The target is an Hpt domain protein from Acaryochloris.

Target sequence: MNSWPSITPISIDRTLLHEYSDGDRNFEQELLHLFVDDTQQHLANLKAAISDQNFDIATREAHHIKGASAHVGAVAMFAIAAEIETLIKQKSTSPSLPLLSQLETAYQDVIGMTEQWDQESTTLS

Starting minibinder sequence: SKYEAMGRDVAKKFKELVRDFPNASVDELFARADAIAEELVEEYGDELSAEFLRDVMKLRIRELAQ

Predicted starting complex, target first:
């Protein structure tokens, strides 16, 4: 049984995360917390910008979430944010709303996994 | 994959930074990390968040200063 939650098939690509951390599990946890905290603000900004039809801000926020997701191996969030960014560049806000909901779900999956990782580290230490 | 290669490259450049500048101040290491992030964005393109990459590298540098 793998120790990662199975809410979605691919929350975090562990290979990429391990490459960034050089196998340092404490740094992996800190990196995930950095990502979660960073993304909370940018996701809120993206939602507001889509609602306000502020295409410049929405593009910037989607791009940021896409890039940060790539760094931590959050492959589902990366793919969804990339598609949102493409749609916003075409000024297509209505088709992006289902993707925004999917992005929020994928983000909650990452939060859950990060919390489970914290619990496992506390137990093992 | 392209993201696996990027991750290895980031880890490699961080190790080189620490190795090559063992007596640098935290501020000097941060400045060098900013330059490295710009270089990586040029190499790997718009798919990176330079802002987040800089934060990752600075997080790592702060850990070593502890």
């Amino acid at each position: 049984m793998n120790s990662w939650p199975s809410i979605t098939p691919i929350s975090i690509d562990r290979t990429l995360l391990h490459e960034y951390s050089d196998g340092d599990r404490n740094f992996e946890q800190e990196l995930l917390h950095l990502f979660v905290d960073d993304t909370q603000q940018h996701l809120a900004n993206l939602k507001a910008a889509i609602s306000d039809q502020n295409f410049d801000i929405a593009t910037r926020e989607a791009h940021h979430i896409k890039g940060a997701s790539a760094h931590v191996g959050a492959v589902a969030m990366f793919a969804i944010a990339a598609e949102i960014e493409t749609l916003i560049k075409q000024k297509s806000t209505s088709p992006s709303l289902p993707l925004l909901s999917q992005l929020e779900t994928a983000y909650q999956d990452v939060i859950g996994m990060t919390e489970q990782w914290d619990q496992e580290s506390t137990t093992l230490s | 994959s392209k993201y696996e290669a990027m991750g290895r490259d980031v880890a490699k450049k961080f190790k080189e930074l620490v190795r090559d500048f063992p007596n640098a101040s935290v501020d000097e290491l941060f400045a060098r990390a900013d330059a490295i992030a710009e270089e990586l964005v040029e190499e790997y393109g718009d798919e990176l968040s330079a802002e987040f990459l800089r934060d990752v590298m600075k997080l790592r540098i702060r850990e070593l200063a502890q």

All structures and binding effects described here are computed predictions, not measurements.

## Mutant 1: L53E

The starting design serves as the reference until a mutant improves on it. L53E replaces a leucine in binder helix 3 that rests against target H71. By the model's reckoning, the mutant is a weaker binder than the reference. It has no reliable placement on the target, probably because a carboxylate is a poor substitute for a nonpolar group against the histidine ring.

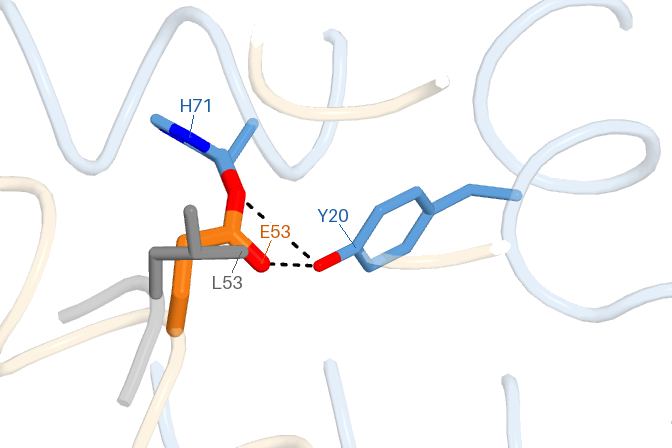
L53E beside target Y20 and H71, with the old side chain in gray, the new one in orange and target residues in blue. In every panel, a dashed line is a polar contact in that particular model; some don't hold up in repeat predictions, and the text doesn't count them.

## Mutant 2: F52G/V56A

In binder helix 3, F52 nestles among target L31, L34, F35, D38, A68, H71 and V72, while binder V56 meets target L31. Due to F52G/V56A, the predicted interaction is undermined. No dependable complex emerges. Shortening both side chains likely leaves this largely hydrophobic patch uncovered, though their contributions cannot be separated.

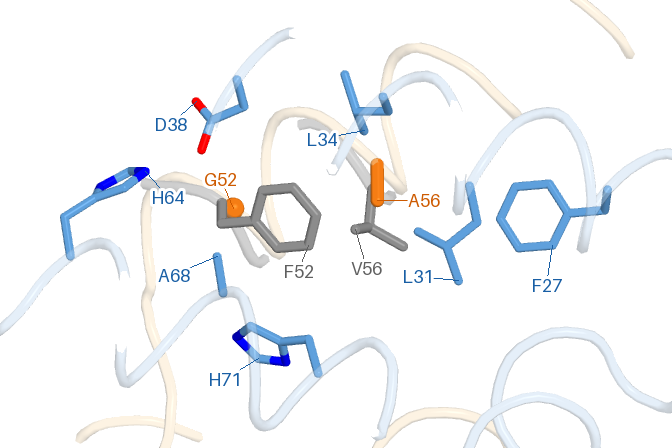
F52G/V56A laid onto the reference pose, with target F27, L31, L34, D38, H64, A68 and H71.

## Mutant 3: R60E

Binder R60, in helix 3, forms a salt bridge with target D24, lies against target F27 and hydrogen-bonds to the backbone of target S21. Taken alone, R60E is expected to loosen binding relative to the reference. The mutant's position is uncertain. Reversing the charge presumably turns attraction to target D24 into repulsion.

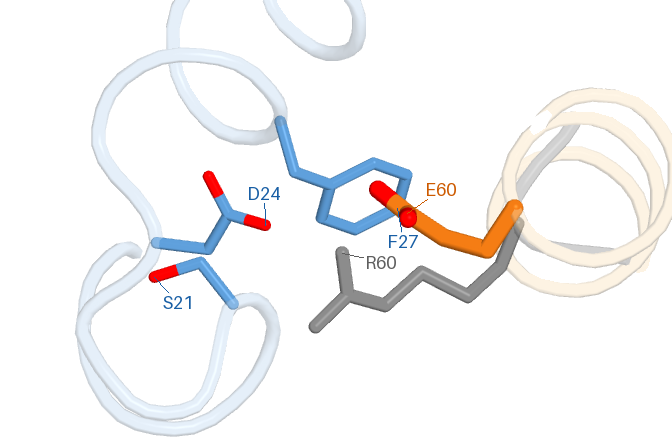
R60E laid onto the reference pose, near target S21, D24 and F27.

## Mutant 4: E51R/F52L

These swaps alter neighbours in binder helix 3: E51 has no lasting target contact, and F52 occupies the hydrophobic patch. The model rates E51R/F52L a weaker binder than the reference and cannot place it with confidence. Leucine may fill the patch less fully than an aromatic ring, although the charge reversal could also contribute.

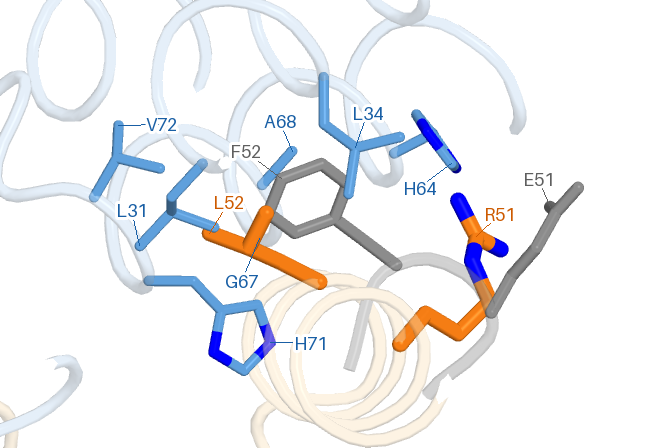
E51R/F52L laid onto the reference pose, with target L31, L34, H64, G67, A68, H71 and V72.

## Mutant 5: A11L/E43K

Binder A11, in helix 1, only grazes target E19 and Y20, and binder E43, in helix 2, has no persistent partner on the target. With A11L/E43K, the predicted interaction is reinforced, and both swaps enter the reference. Binder L11 reaches target D22, while K43 stays out of steady contact. The longer nonpolar side chain may extend the interface, but the lysine could also help by making the binder less negative opposite an acidic surface.

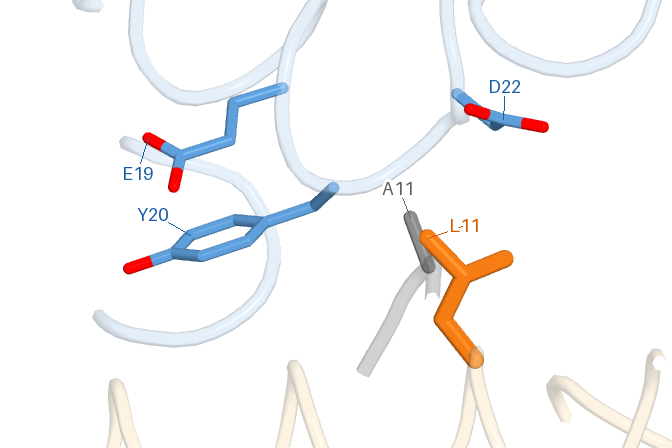
A11L with target E19, Y20 and D22.

## Mutant 6: L48R/F52E

In binder helix 3, L48 leans on target R60, H63 and H64, and binder F52 contacts target L34, F35, D38, A68, H71 and V72. The L48R/F52E mutant is predicted to bind far less tightly than the reference. No trustworthy arrangement is found. Both charges look costly: the glutamate would enter a hydrophobic patch beside target D38, and the arginine would approach target R60.

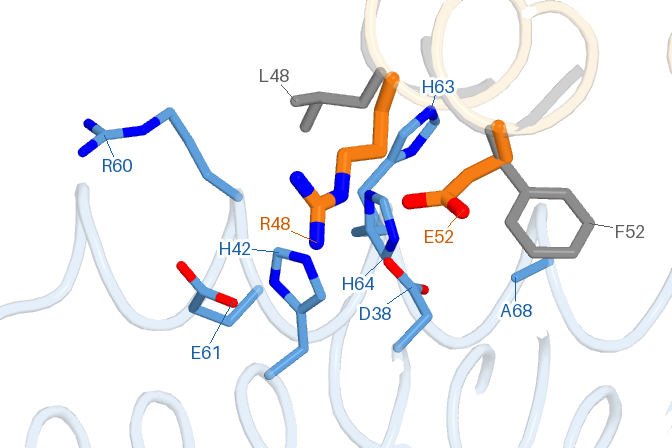
L48R/F52E laid onto the reference pose, with target D38, H42, R60, E61, H63, H64 and A68.

## Mutant 7: L11I/L48G

Binder L11 touches target D22, and binder L48 lies along target R60, H63 and H64. By the model's reckoning, L11I/L48G is a stronger binder than the reference, which it replaces. Binder I11 settles against target E19 and Y20, while G48 only brushes target H63 and H64. Binder L59 gains contact with target L31, and binder K15 loses its salt bridge to target D22. Glycine may relieve crowding near the histidines, though this pair does not isolate either swap.

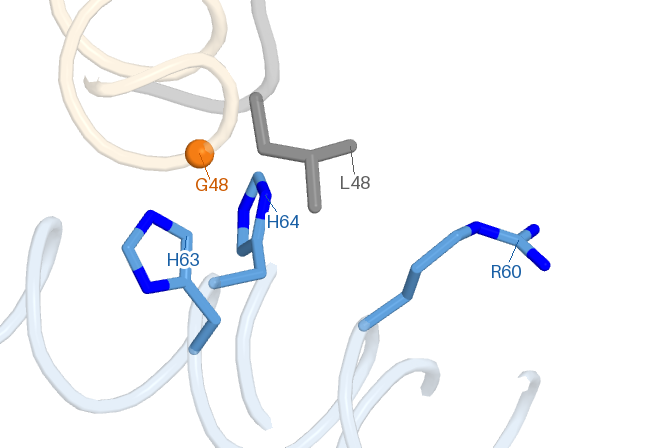
L48G with target R60, H63 and H64.

## Mutant 8: M6I

Binder M6, in helix 1, makes only glancing contact with target H71. Due to M6I, the modelled interaction is reinforced, and the swap is carried forward. Binder I6 and S49 now both sit against target H71, and the backbones of binder E47 and G48 hydrogen-bond to target H63. The compact, branched isoleucine seems to fit the ring better and let the start of helix 3 seat more closely.

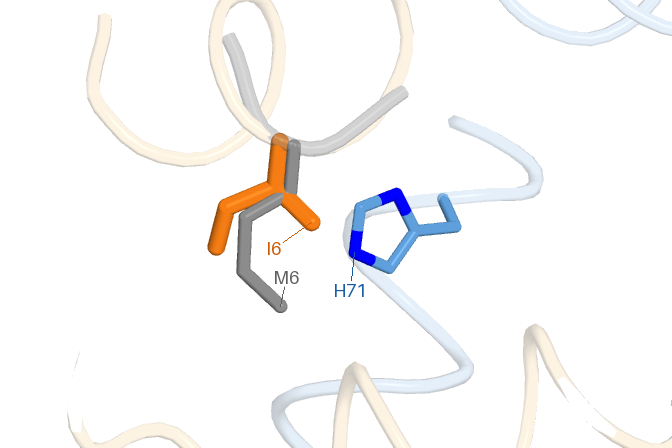
M6I beside target H71.

## Mutant 9: E47G/R60H

Binder E47, early in helix 3, hydrogen-bonds through its backbone to target H63, while binder R60 pairs with target D24 and touches target F27. The E47G/R60H mutant is expected to bind less tightly than the reference. G47 keeps the backbone bond, and H60 still meets target F27 but forms no salt bridge. Binder E51 gains packing against target H64, and binder F52 loses target L31. The missing charge pair is a plausible cause, since histidine is shorter and mostly neutral, but glycine may also loosen the helix.

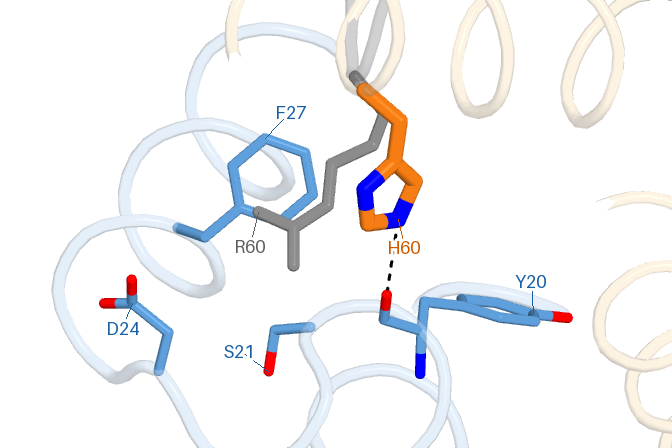
R60H with target Y20, S21, D24 and F27.

## Mutant 10: I11E/R60E

Binder I11 rests on target E19 and Y20, and binder R60 engages target D24 and F27. The model judges I11E/R60E a far weaker binder than the reference. E11 holds no stable contact, and E60 merely skims target F27. The salt bridge from binder R8 to target E19 disappears, as does the backbone bond from binder E47 to target H63. This acidic stretch of the target probably repels both glutamates.

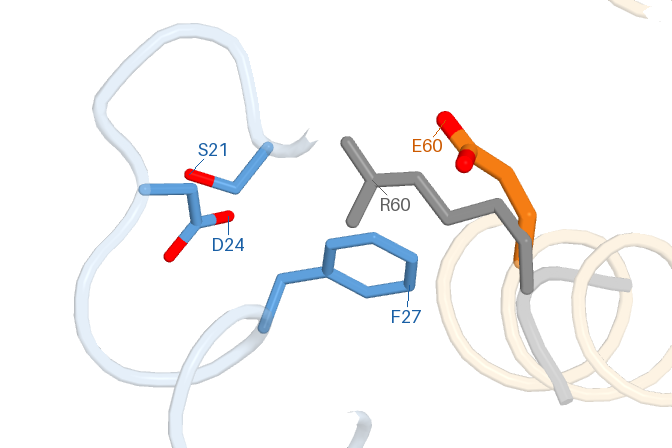
R60E with target S21, D24 and F27.

## Mutant 11: G48Q/L53V

The backbone of binder G48 hydrogen-bonds to target H63, and binder L53 contacts target Y20 and H71. Due to G48Q/L53V, the predicted interaction is severely undermined. Q48 presses against target H63 and H64, the backbone bonds from binder positions 47 and 48 vanish, and V53 retains only target H71. Binder S49 no longer packs against that ring, although binder Y3, D46 and V56 gain packing with target G67, H63 and Y20, respectively. Glutamine may hold the backbone away from the target, while valine may be too short to replace leucine.

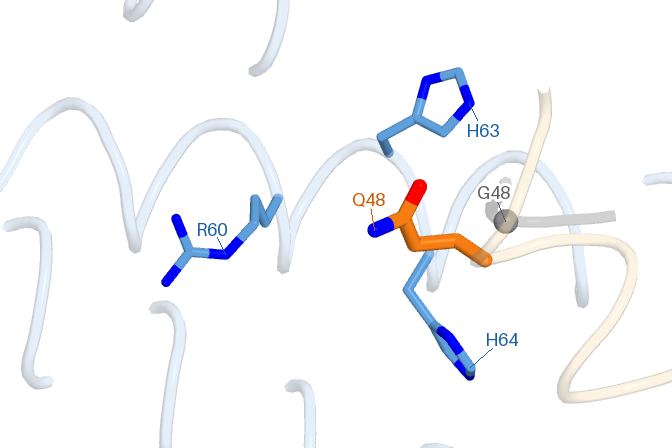
G48Q with target R60, H63 and H64.

## Mutant 12: E47F/V56N

Binder E47 makes a backbone bond to target H63, and binder V56 covers target L31. The E47F/V56N mutant is computed to bind much less tightly than the reference. Both new residues touch the target only lightly, and the backbone bond is gone. Among other shifts, binder S49 moves its hydrogen bond from target H71 to H64, binder Y3 and I11 lose target H71 and E19, respectively, and binder K15 regains target D22. A polar amide likely suits target L31 poorly, and the bulky ring may unseat the start of helix 3.

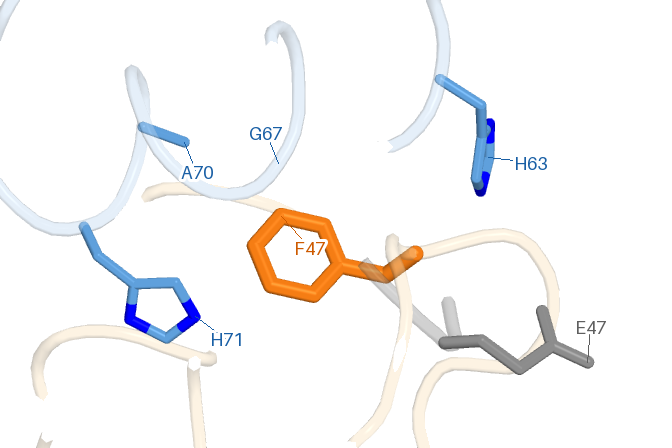
E47F with target H63, G67, A70 and H71, the reference binder laid onto the new pose.

## Mutant 13: I61V

Binder I61, in helix 3, has no sustained contact with the target. By the model's reckoning, I61V is about as good a binder as the reference, and it is not adopted. V61 likewise stays off the interface, though binder F52 loses contact with target L31. Trimming a methyl group away from the binding surface apparently matters little.

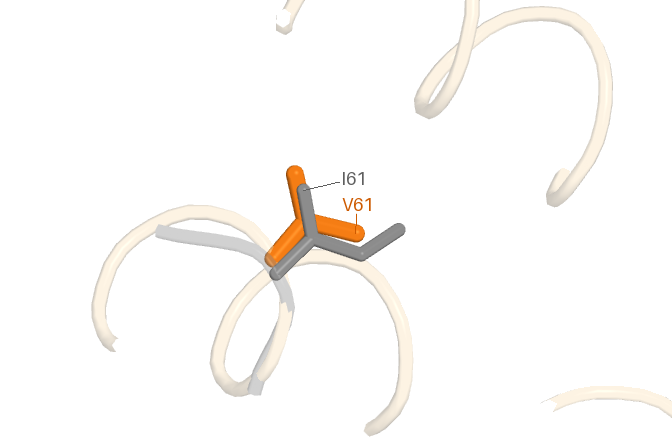
I61V, with no target residue close enough to be drawn.

## Mutant 14: E51Q/D55R

In binder helix 3, E51 hydrogen-bonds to target H64, and D55 touches target L34 near the like charge of target D38. With E51Q/D55R, the predicted interaction is essentially undisturbed, and the reference stands. Q51 keeps the hydrogen bond, while R55 retains target L34 and forms a salt bridge with target D38. The contacts do not explain why this brings no gain; the cost of desolvating and ordering an arginine may offset the attraction.

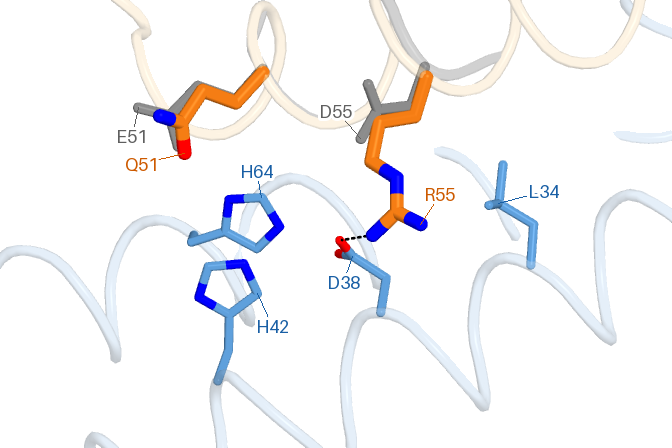
E51Q/D55R with target L34, D38, H42 and H64.

## Mutant 15: G7A/F52M

Binder G7, in helix 1, lies just within reach of target Y20 and H71, while binder F52 sits among target L31, L34, F35, A68, H71 and V72. The G7A/F52M mutant is expected to bind far less tightly than the reference. Its binding geometry is unresolved. Flexible methionine may not reproduce the ring's broad packing, and the added methyl at binder position 7 could crowd the interface.

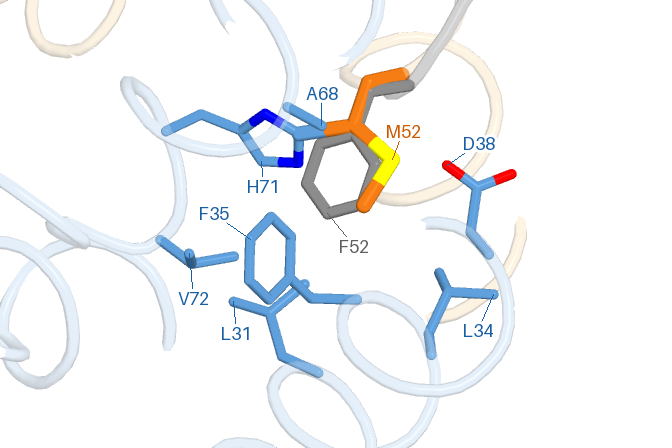
F52M with target L31, L34, F35, D38, A68, H71 and V72.

## Mutant 16: Y3N/R60Y

Binder Y3, in helix 1, spans target A70, H71 and F78, and binder R60 bridges to target D24 alongside target F27. In the model's estimate, Y3N/R60Y is a much weaker binder than the reference. N3 keeps only target A70, and Y60 only target F27. Binder I11, E47 and F52 lose their links to target E19, H63 and L31, respectively, though binder K15 pairs with target D22. Losing aromatic packing at one end of the interface and a charge pair at the other probably compounds the damage.

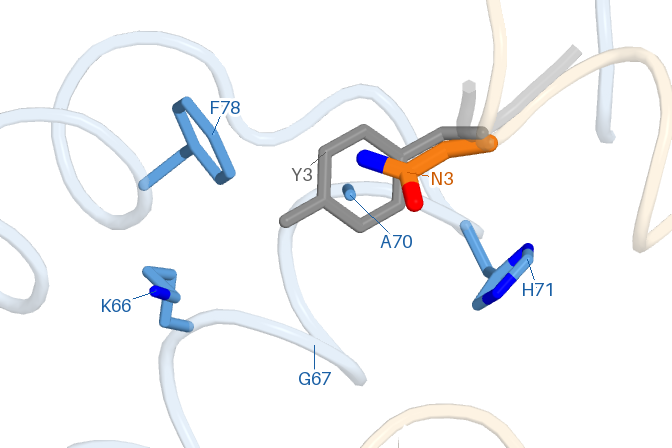
Y3N with target K66, G67, A70, H71 and F78.

## Mutant 17: D46G/F52L

Binder D46, in the loop before helix 3, hydrogen-bonds to target H63, and binder F52 fills the hydrophobic patch. Due to D46G/F52L, the computed interaction is greatly undermined. No convincing complex is obtained. As with E51R/F52L, leucine may underfill the patch; here glycine also removes a hydrogen-bonding side chain and may make the loop more mobile.

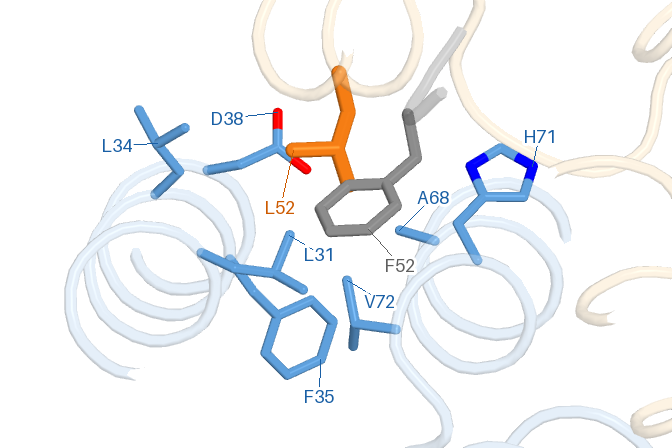
F52L with target L31, L34, F35, D38, A68, H71 and V72.

## Mutant 18: I6H/D46Y

Binder I6 abuts target H71, and binder D46 hydrogen-bonds to target H63. The I6H/D46Y mutant is predicted to hold the target far less tightly than the reference does. H6 still meets target H71, but Y46 trades the hydrogen bond for contact with target F78. Binder Y3 and S49 shift their packing from target H71 to V75 and G67, respectively; binder V10 gains target Y20, and binder F52 loses target L31. Either swap could be disturbing the fit around target H63 and H71.

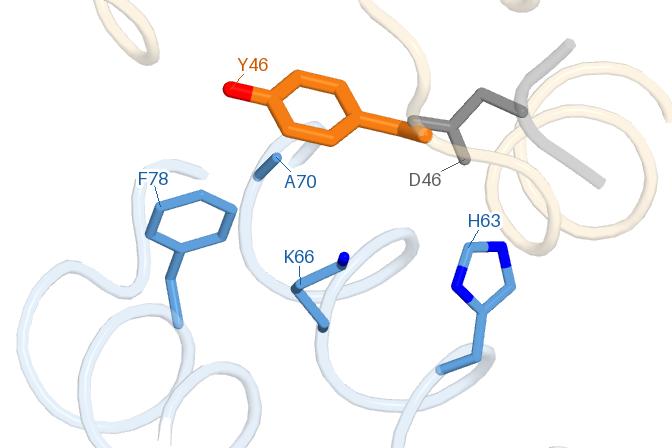
D46Y with target H63, K66, A70 and F78.

## Mutant 19: I11L

I11L restores leucine where binder I11 contacts target E19 and Y20. By the model's reckoning, the mutant binds about as well as the reference, which keeps isoleucine. L11 only grazes target E19, binder K15 regains its salt bridge to target D22, and target L31 meets binder L59 in place of F52. The two isomers appear interchangeable, suggesting that L48G supplies the gain in L11I/L48G, although that mutant lacks M6I.

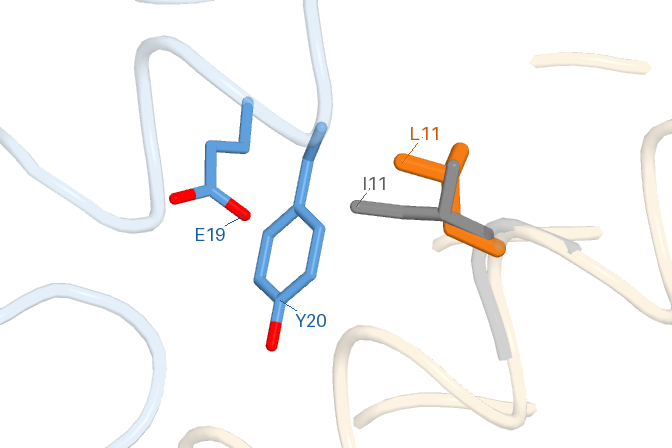
I11L with target E19 and Y20.

## Final design and the target's preferences

The best design is mutant 8, which carries M6I/A11I/E43K/L48G relative to the start. It is predicted to bind far better than the starting design, with a confidently modelled interface.

Final sequence: SKYEAIGRDVIKKFKELVRDFPNASVDELFARADAIAEELVEKYGDEGSAEFLRDVMKLRIRELAQ

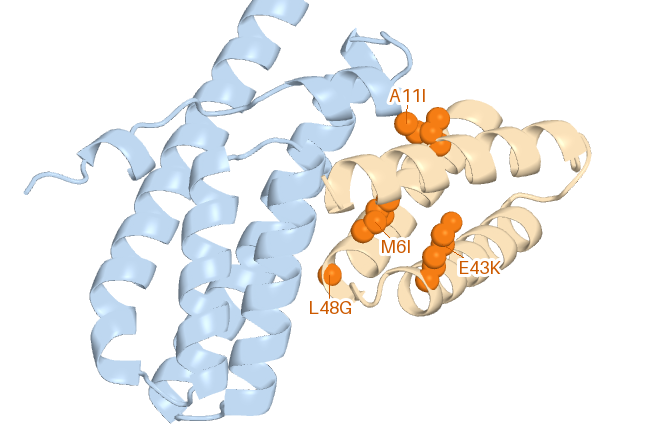
The whole final complex, with the target in pale blue, the binder in pale orange and side chains that differ from the start as orange spheres.

The predictions favor a nonpolar face on binder helix 3, centred on F52 in the patch formed by target L31, L34, F35, A68, H71 and V72. Every replacement of F52 comes with an uncertain pose, although each is paired with another swap. Binder L53, V56 and L59 extend this face. From helix 1, the favored contacts are aromatic Y3 against target A70, H71 and F78, and isoleucine at position 6 against target H71. Either isoleucine or leucine serves at binder position 11.

Around this core, the predictions favor arginine at binder position 60 opposite target D24, aspartate at binder position 46, and glycine at binder position 48, which appears to let the backbone approach target H63. Binder I61V and E51Q/D55R are tolerated without predicted gain, and the contribution of K43 is unresolved. The changes to avoid, mostly inferred from paired swaps, are smaller or polar residues at binder positions 52, 53 and 56, acidic residues at 11 and 60, and added bulk at 46 to 48.